# Mutating a minibinder against a sigma factor domain protein

The target was the RNA polymerase sigma factor 70 region 4 type 2 domain-containing protein from Uabimicrobium amorphum.

Target sequence: MKLYKSCSELTVQLIEYIKENPHTIDHMNDFLSRYQDAVFNFVRLSIGHYHDSLELTNKVLLTLSVKVKQIETPKKFNYLAIKIIKGEISNYWRTKKAKKRAIVQHKSESEAFAEQMLVNDHRASELFESLLIREVIEEMDDPHIRDIFLLKYRDGKNVSFIANELNISRYQVNKSLEVLHNELKKCIGE

Starting binder sequence: MEKWLLVLFEFPDKLWLVRFTDSEDPDKSQASVAYQDKNGKIKTKSAPLNGNRARITIKDGDEEYEIEISVKDGKIRVSVLRKKSRDKD

Modelled complex:
Amino acid sequence: MKLYKSCSELTVQLIEYIKENPHTIDHMNDFLSRYQDAVFNFVRLSIGHYHDSLELTNKVLLTLSVKVKQIETPKKFNYLAIKIIKGEISNYWRTKKAKKRAIVQHKSESEAFAEQMLVNDHRASELFESLLIREVIEEMDDPHIRDIFLLKYRDGKNVSFIANELNISRYQVNKSLEVLHNELKKCIGE
Amino acid sequence: MEKWLLVLFEFPDKLWLVRFTDSEDPDKSQASVAYQDKNGKIKTKSAPLNGNRARITIKDGDEEYEIEISVKDGKIRVSVLRKKSRDKD
């Protein structure tokens, strides 16, 4: 599922069927199953925290199940989905910022978001399949960034290991990561 | 690659979405329920798995729901019990 594009013809047909048969749970389950990975990857990219991402995804999916029955133009459903996801992410950060102490003063909010999105954990392969991260990496003119990303966030390797493995300097690894973080910040920001 | 299993169902007249990951990593194994409360607001609650089972209790005004979730062979089984307030008798 690619949320940043109009719905495919198959998705439109599924939405139209659901609107005509709103009590048919099996088609709704199929519909939500098609969206759940894309929603999770979008949420996970934005908020970083694995368990909070699971909770927020579940909330978004139930909201989509209600909204899909009401949509006037099924082809535009992905725009509605993105709006709902962004709304929930905004609410999530508003709650987090209200609780934040002055510790954020050491980092900009944009930098803190980028670091949170790229949190090194064993779920980095799910983040790599995210539409946003994959497109950002593929659009970067950097021959090493794909391997740097996988080694750092899938495999949990530090910068020194990555530099040695790829036979490049630690400076080049850090620079590639800095560019990636800045590009991801643009995707999350305004 | 982890996959989330999901079940959407109606009970009694409201939608419930149960999601569950069956992962070898205990930190990833949990069940989550999304539901509409009496005011139509969507809320969530999660529980860790104990073995292949989870139990989630939902309180919504005077109503209480117990949701038992189990997974076998890649299939989710969900059982929902609605508890009413005690009658005066």

All structures and effects on binding described here were computed, and none was tested experimentally.

## R to P at position 19, Q to P at position 30

Introducing prolines at binder positions 19 and 30 decreased predicted affinity relative to the starting design. R19 had hydrogen-bonded to the target's Q36 and L54 backbone, and Q30 to its H51. The mutant could not be placed reliably, perhaps because proline, lacking an amide hydrogen, disrupted these two strands.

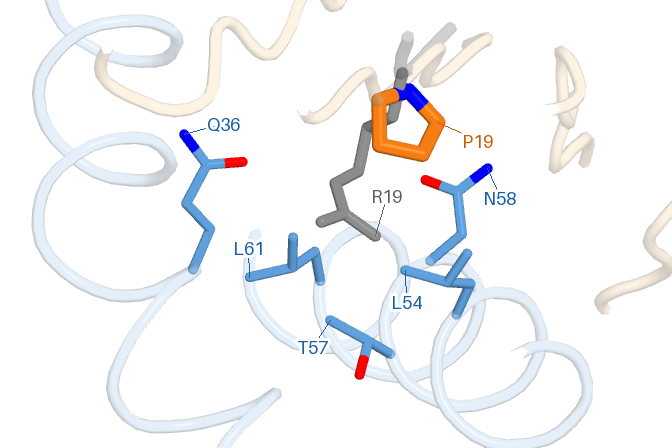
R to P at position 19, overlaid on the earlier pose, with the old side chain gray, the new one orange and target Q36, L54, T57, N58 and L61 blue. These views use one predicted model apiece and draw its polar contacts as dashes; a bond that most other predictions lack is treated as absent in the text.

## Q to A at position 30, V to T at position 33

My read on this pair was probably no real difference in predicted affinity from the starting design. Alanine gave up the hydrogen bond to the target's H51 and only grazed L54, while threonine, like valine, just brushed N58. The glutamine's bond appeared dispensable here.

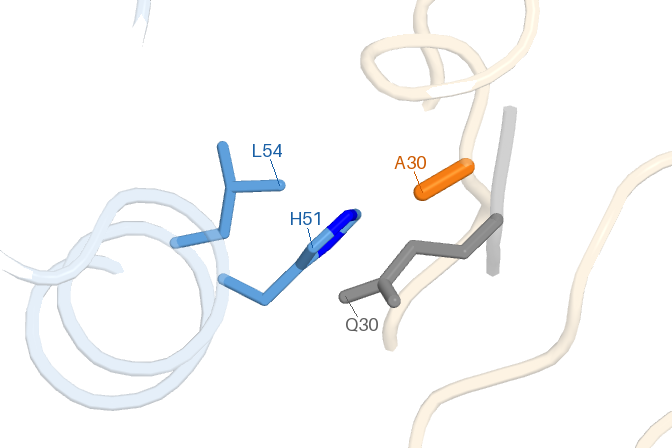
Q to A at position 30, beside target H51 and L54.

## W to R at position 4

On this prediction, arginine at position 4 made binding much stronger, and this became the best design so far. Tryptophan, on the first strand, had packed against the target's L54. Arginine kept the backbone hydrogen bond to target Q36, lay against F40 and formed a salt bridge with D37. Its long aliphatic stem and charged tip plausibly suited that pairing of aromatic and acidic residues.

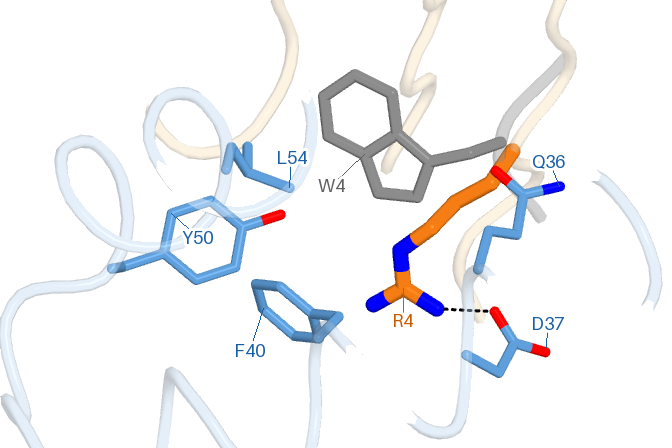
W to R at position 4, with target Q36, D37, F40, Y50 and L54.

## R to M at position 4, I to F at position 42

These mutations were expected to leave the complex about as stable as the best design so far, which kept R4. Methionine lost the salt bridge but packed against the target's Q36, D37 and F40. Phenylalanine, on the fourth strand, retained target K59 and L62 and traded T63 for N58. A long, flexible chain at position 4 may have mattered as much as charge, unless phenylalanine compensated.

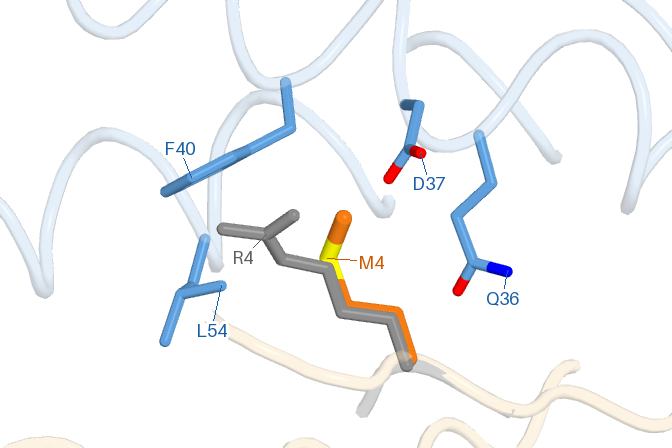
R to M at position 4, the old binder overlaid on the new pose, with target Q36, D37, F40 and L54.

## R to S at position 19, K to L at position 28

Predicted affinity came out flat for this pair. Serine gave up arginine's hydrogen bonds to the target's Q36 and L54, and its packing along T57, N58 and L61. In the loop, leucine preserved lysine's backbone bond and packing with target Y50. Neither positive charge seemed necessary.

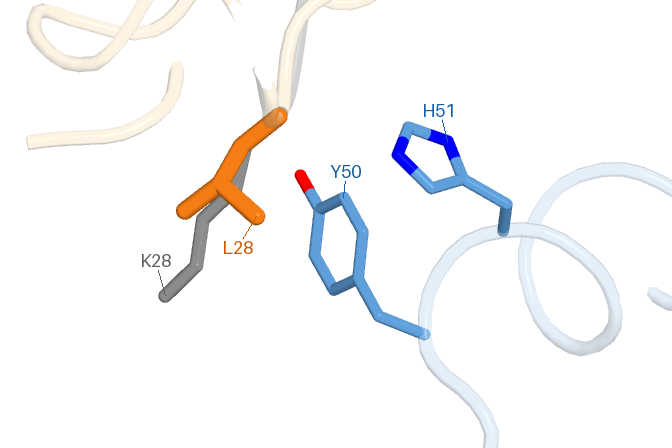
K to L at position 28, beside target Y50 and H51.

## D to S at position 27

Modelled binding remained comparable with serine at position 27. This loop residue held the target's H51 through a backbone hydrogen bond, which survived the loss of the carboxylate.

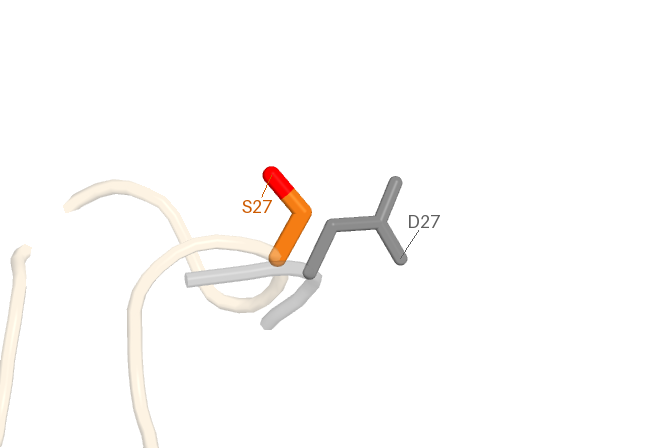
D to S at position 27, with no target residue close enough to draw.

## D to E at position 27

Introducing glutamate instead left predicted affinity essentially unchanged. The longer acid found no new partner and kept the same backbone bond to target H51, again suggesting that this side chain mattered little.

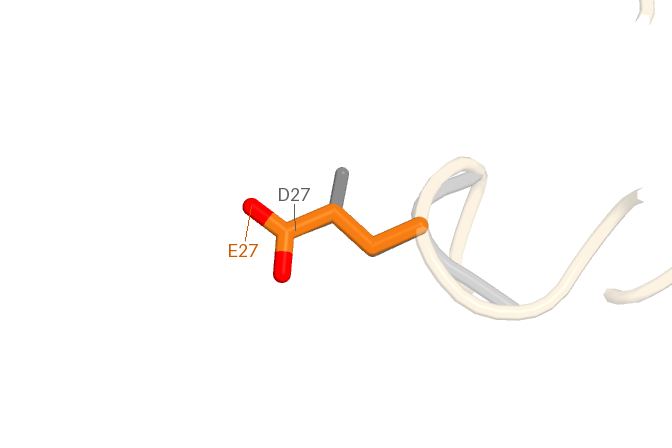
D to E at position 27, with no target residue near enough to show.

## V to T at position 7

I read threonine at position 7 as making no real difference to computed binding. It is close to valine in shape, and both merely skimmed the target's N29 from the first strand.

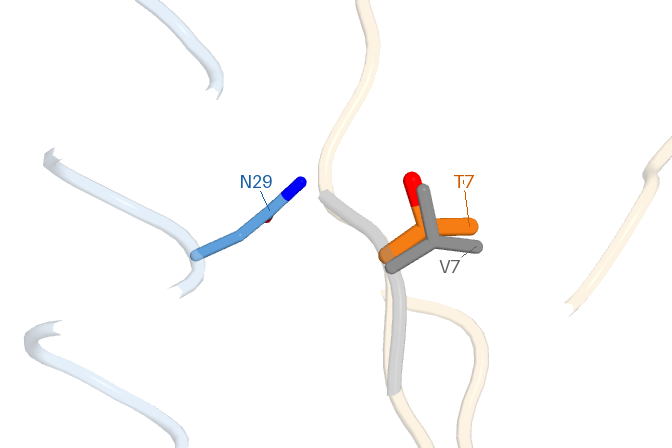
V to T at position 7, beside target N29.

## R to N at position 4, K to G at position 28

On this prediction, the two mutations made binding much weaker. Asparagine hydrogen-bonded to the target's D37 in place of the salt bridge and no longer packed on F40. Glycine lost the loop's hold on target Y50, and the binder's E2 also let go of that ring. Either shortened residue could have been responsible.

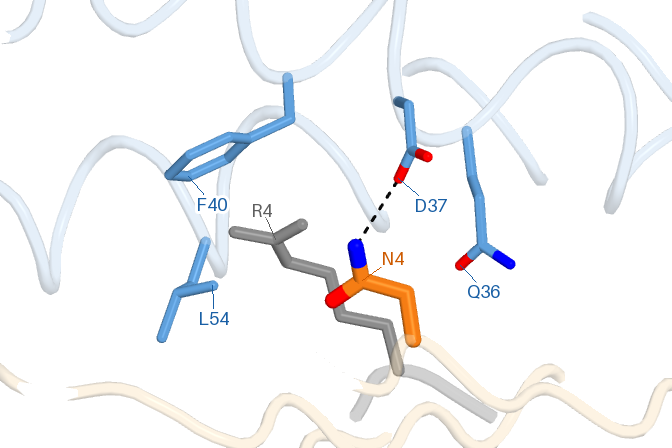
R to N at position 4, with target Q36, D37, F40 and L54.

## A to K at position 34, T to I at position 44

This pair was expected to weaken the complex greatly, and it yielded no trustworthy binding arrangement. A34 had sat against the target's N58 and L62, while T44 had hydrogen-bonded to E55 and packed on K59. Lysine may have been too large for alanine's space, though isoleucine also removed a hydrogen-bonding hydroxyl.

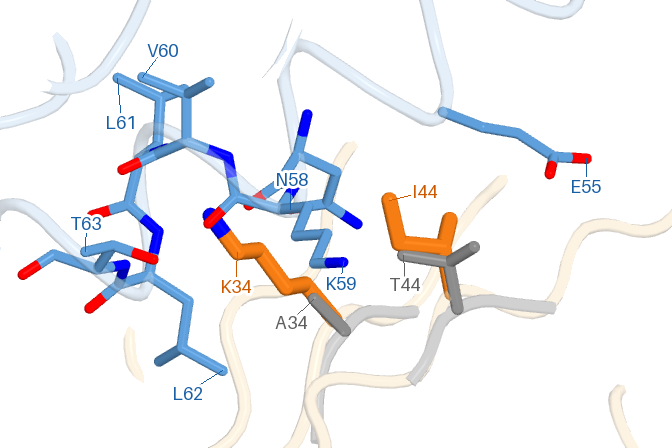
A to K at position 34 and T to I at position 44, overlaid on the earlier pose near target E55, N58, K59 and L62.

## L to F at position 17

Predicted affinity dropped sharply with phenylalanine at position 17. Leucine, on the second strand, had nestled against the target's N58, L61 and L62, with a backbone bond to N58. The mutant's placement was uncertain, but I suspect the rigid ring could not fit where the branched chain had.

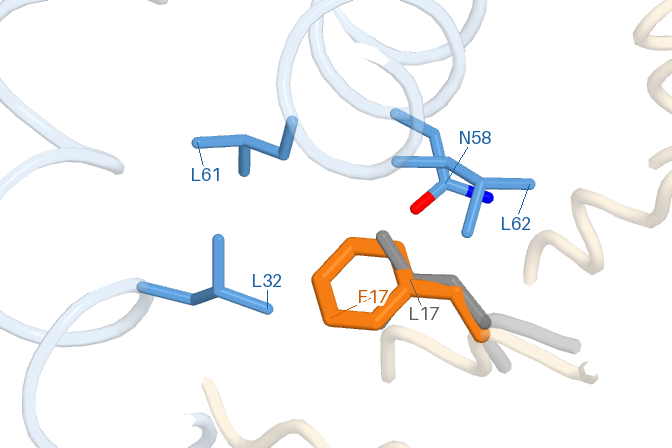
L to F at position 17, among target L32, N58, L61 and L62.

## A to N at position 34

Modelled binding deteriorated severely with asparagine at position 34, again without a dependable pose. This isolated the third-strand alanine: its methyl group probably filled a tight space against target N58 and L62, where larger, polar side chains fitted poorly.

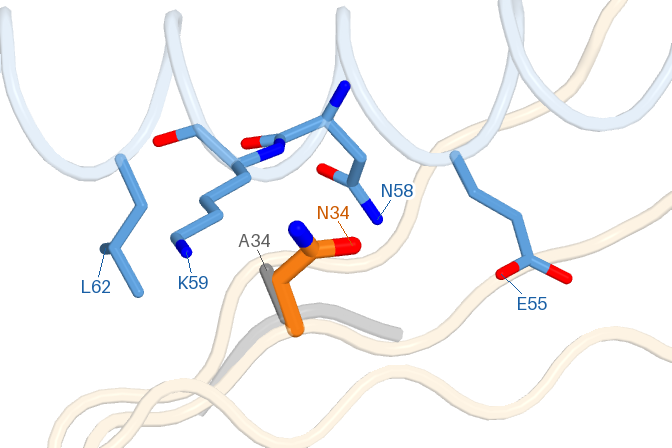
A to N at position 34, overlaid on the earlier pose with target E55, N58, K59 and L62.

## R to Y at position 4, Y to K at position 35

Introducing these mutations greatly decreased predicted affinity. Tyrosine packed on the target's Q36 and F40 but did not engage D37, and the binder's E2 and D27 lost their bonds to target Y50 and H51. Position 35 only grazed target L62 either way. A bulky ring at position 4 may have fitted poorly, as tryptophan apparently had, but losing Y35 could also have unsettled the binder's sheet.

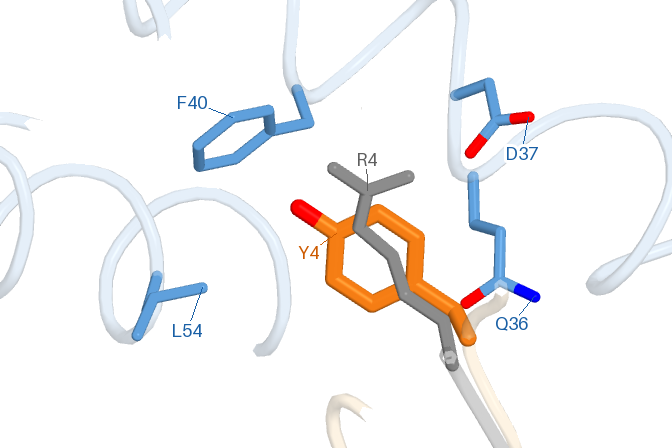
R to Y at position 4, the old binder overlaid on the new pose, with target Q36, D37, F40 and L54.

## R to T at position 19, T to A at position 44

My read on this pair was a gain in predicted affinity, making it the best design so far, with both mutations joining R4. T19 replaced arginine's scattered contacts with a hydrogen bond and packing at the target's N58. A44 lost threonine's bond to target E55 but packed on E55 and K59, while the binder's S46 gained a backbone bond to E55. Smaller side chains may have let the sheet settle against the helix, though neither mutation was tested alone.

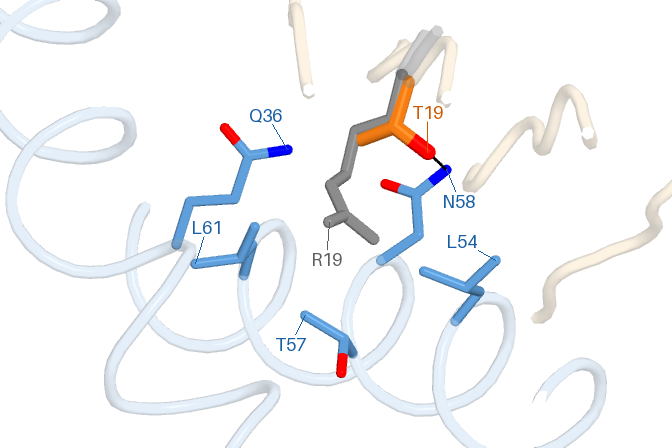
R to T at position 19, with target Q36, L54, T57, N58 and L61.

## E to K at position 2, Q to H at position 30

On this prediction, the pair made binding weaker than in the new best design. Lysine lost glutamate's hydrogen bond and packing with the target's Y50. Histidine still packed on target H51 and L54 but lacked glutamine's hydrogen bonds to H51. Since an earlier design had tolerated alanine at position 30, those bonds alone may not explain the decline.

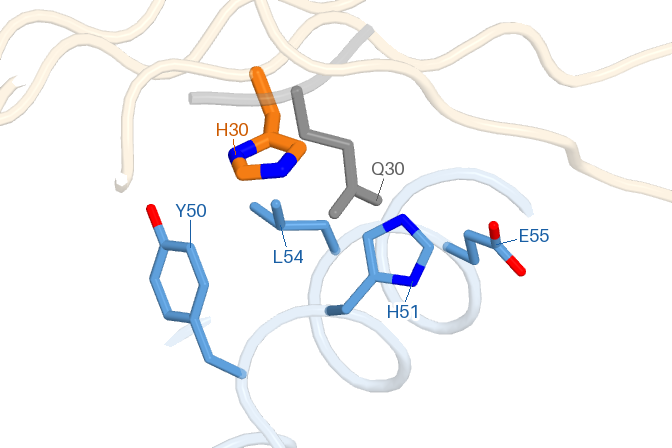
Q to H at position 30, with target Y50, H51, L54 and E55.

## Q to I at position 36, I to V at position 42

These binder mutations were expected to leave the complex about as strong. I36 only brushed the target's L62, as glutamine had, and also V66. V42 kept target K59 but lost L62 and T63, while the binder's L15 picked up packing on L62, perhaps compensating.

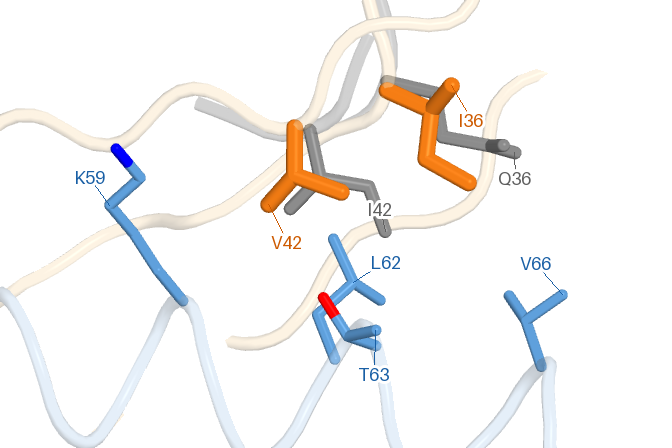
I to V at position 42 and Q to I at position 36, with target K59, L62, T63 and V66.

## L to Y at position 5, L to E at position 15

Predicted affinity stayed level with this pair. Position 5 remained marginal to the target's Q36. Glutamate replaced leucine's glancing contacts with a salt bridge to target K69, which brought no evident benefit, possibly because water competes well for charges at an interface's edge.

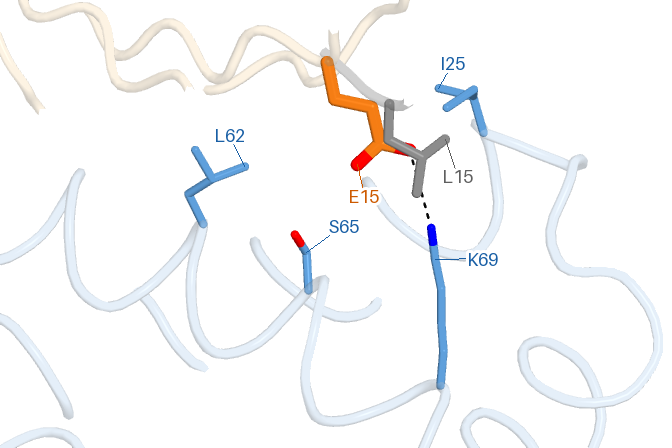
L to E at position 15, with target I25, L62, S65 and K69.

## D to K at position 22

Computed binding remained comparable with lysine at position 22. Neither residue made a lasting contact with the target, so the charge reversal presumably had little to act on.

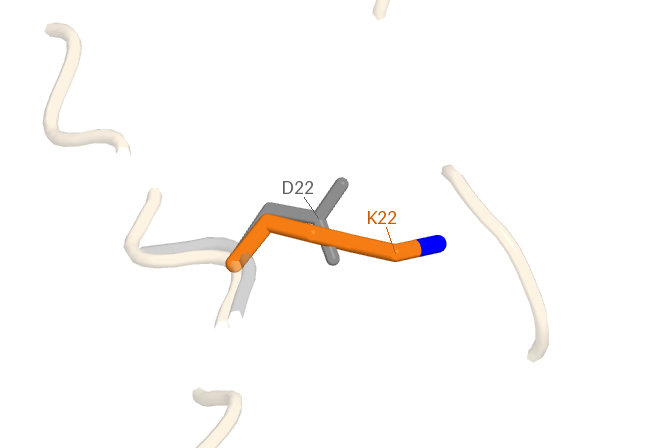
D to K at position 22, with no target residue close enough to draw.

## What the predictions favor

The best design overall carried W to R at position 4, R to T at position 19 and T to A at position 44. It had a confidently modelled interface and was predicted to bind far better than the start.

Final binder sequence: MEKRLLVLFEFPDKLWLVTFTDSEDPDKSQASVAYQDKNGKIKAKSAPLNGNRARITIKDGDEEYEIEISVKDGKIRVSVLRKKSRDKD

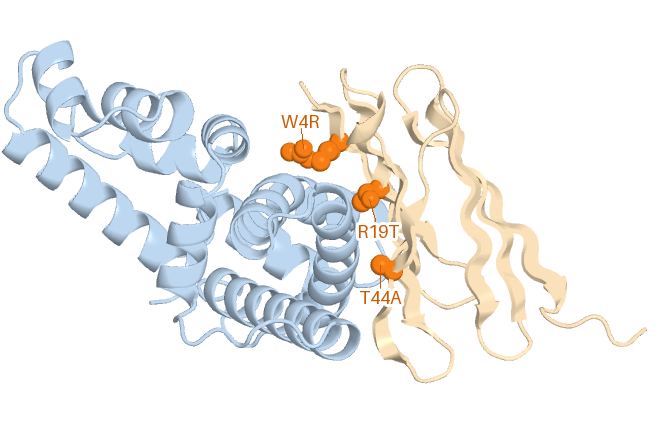
The final complex, with the target pale blue, the binder pale orange and the mutated side chains as orange spheres.

The predictions favored a sheet lying closely against the target's helices. The binder's L6 and L8, never mutated, covered the region around target L32, while L17 and A34 met N58 and L62. Position 17 preferred leucine to phenylalanine, and position 34 preferred alanine to larger polar residues.

Position 4 favored a long, flexible side chain reaching target D37 and F40, with arginine the best supported. Compact T19 and A44 worked well together against target N58, E55 and K59. Near target Y50 and H51, it seemed prudent to keep E2, Q30 and a side chain able to pack at position 28, whereas positions 7, 22, 27 and 42 tolerated the changes tried.

The models argued most clearly against crowding positions 17 and 34 and, from paired mutations only, against strand prolines, a short or aromatic residue at position 4, and glycine at position 28.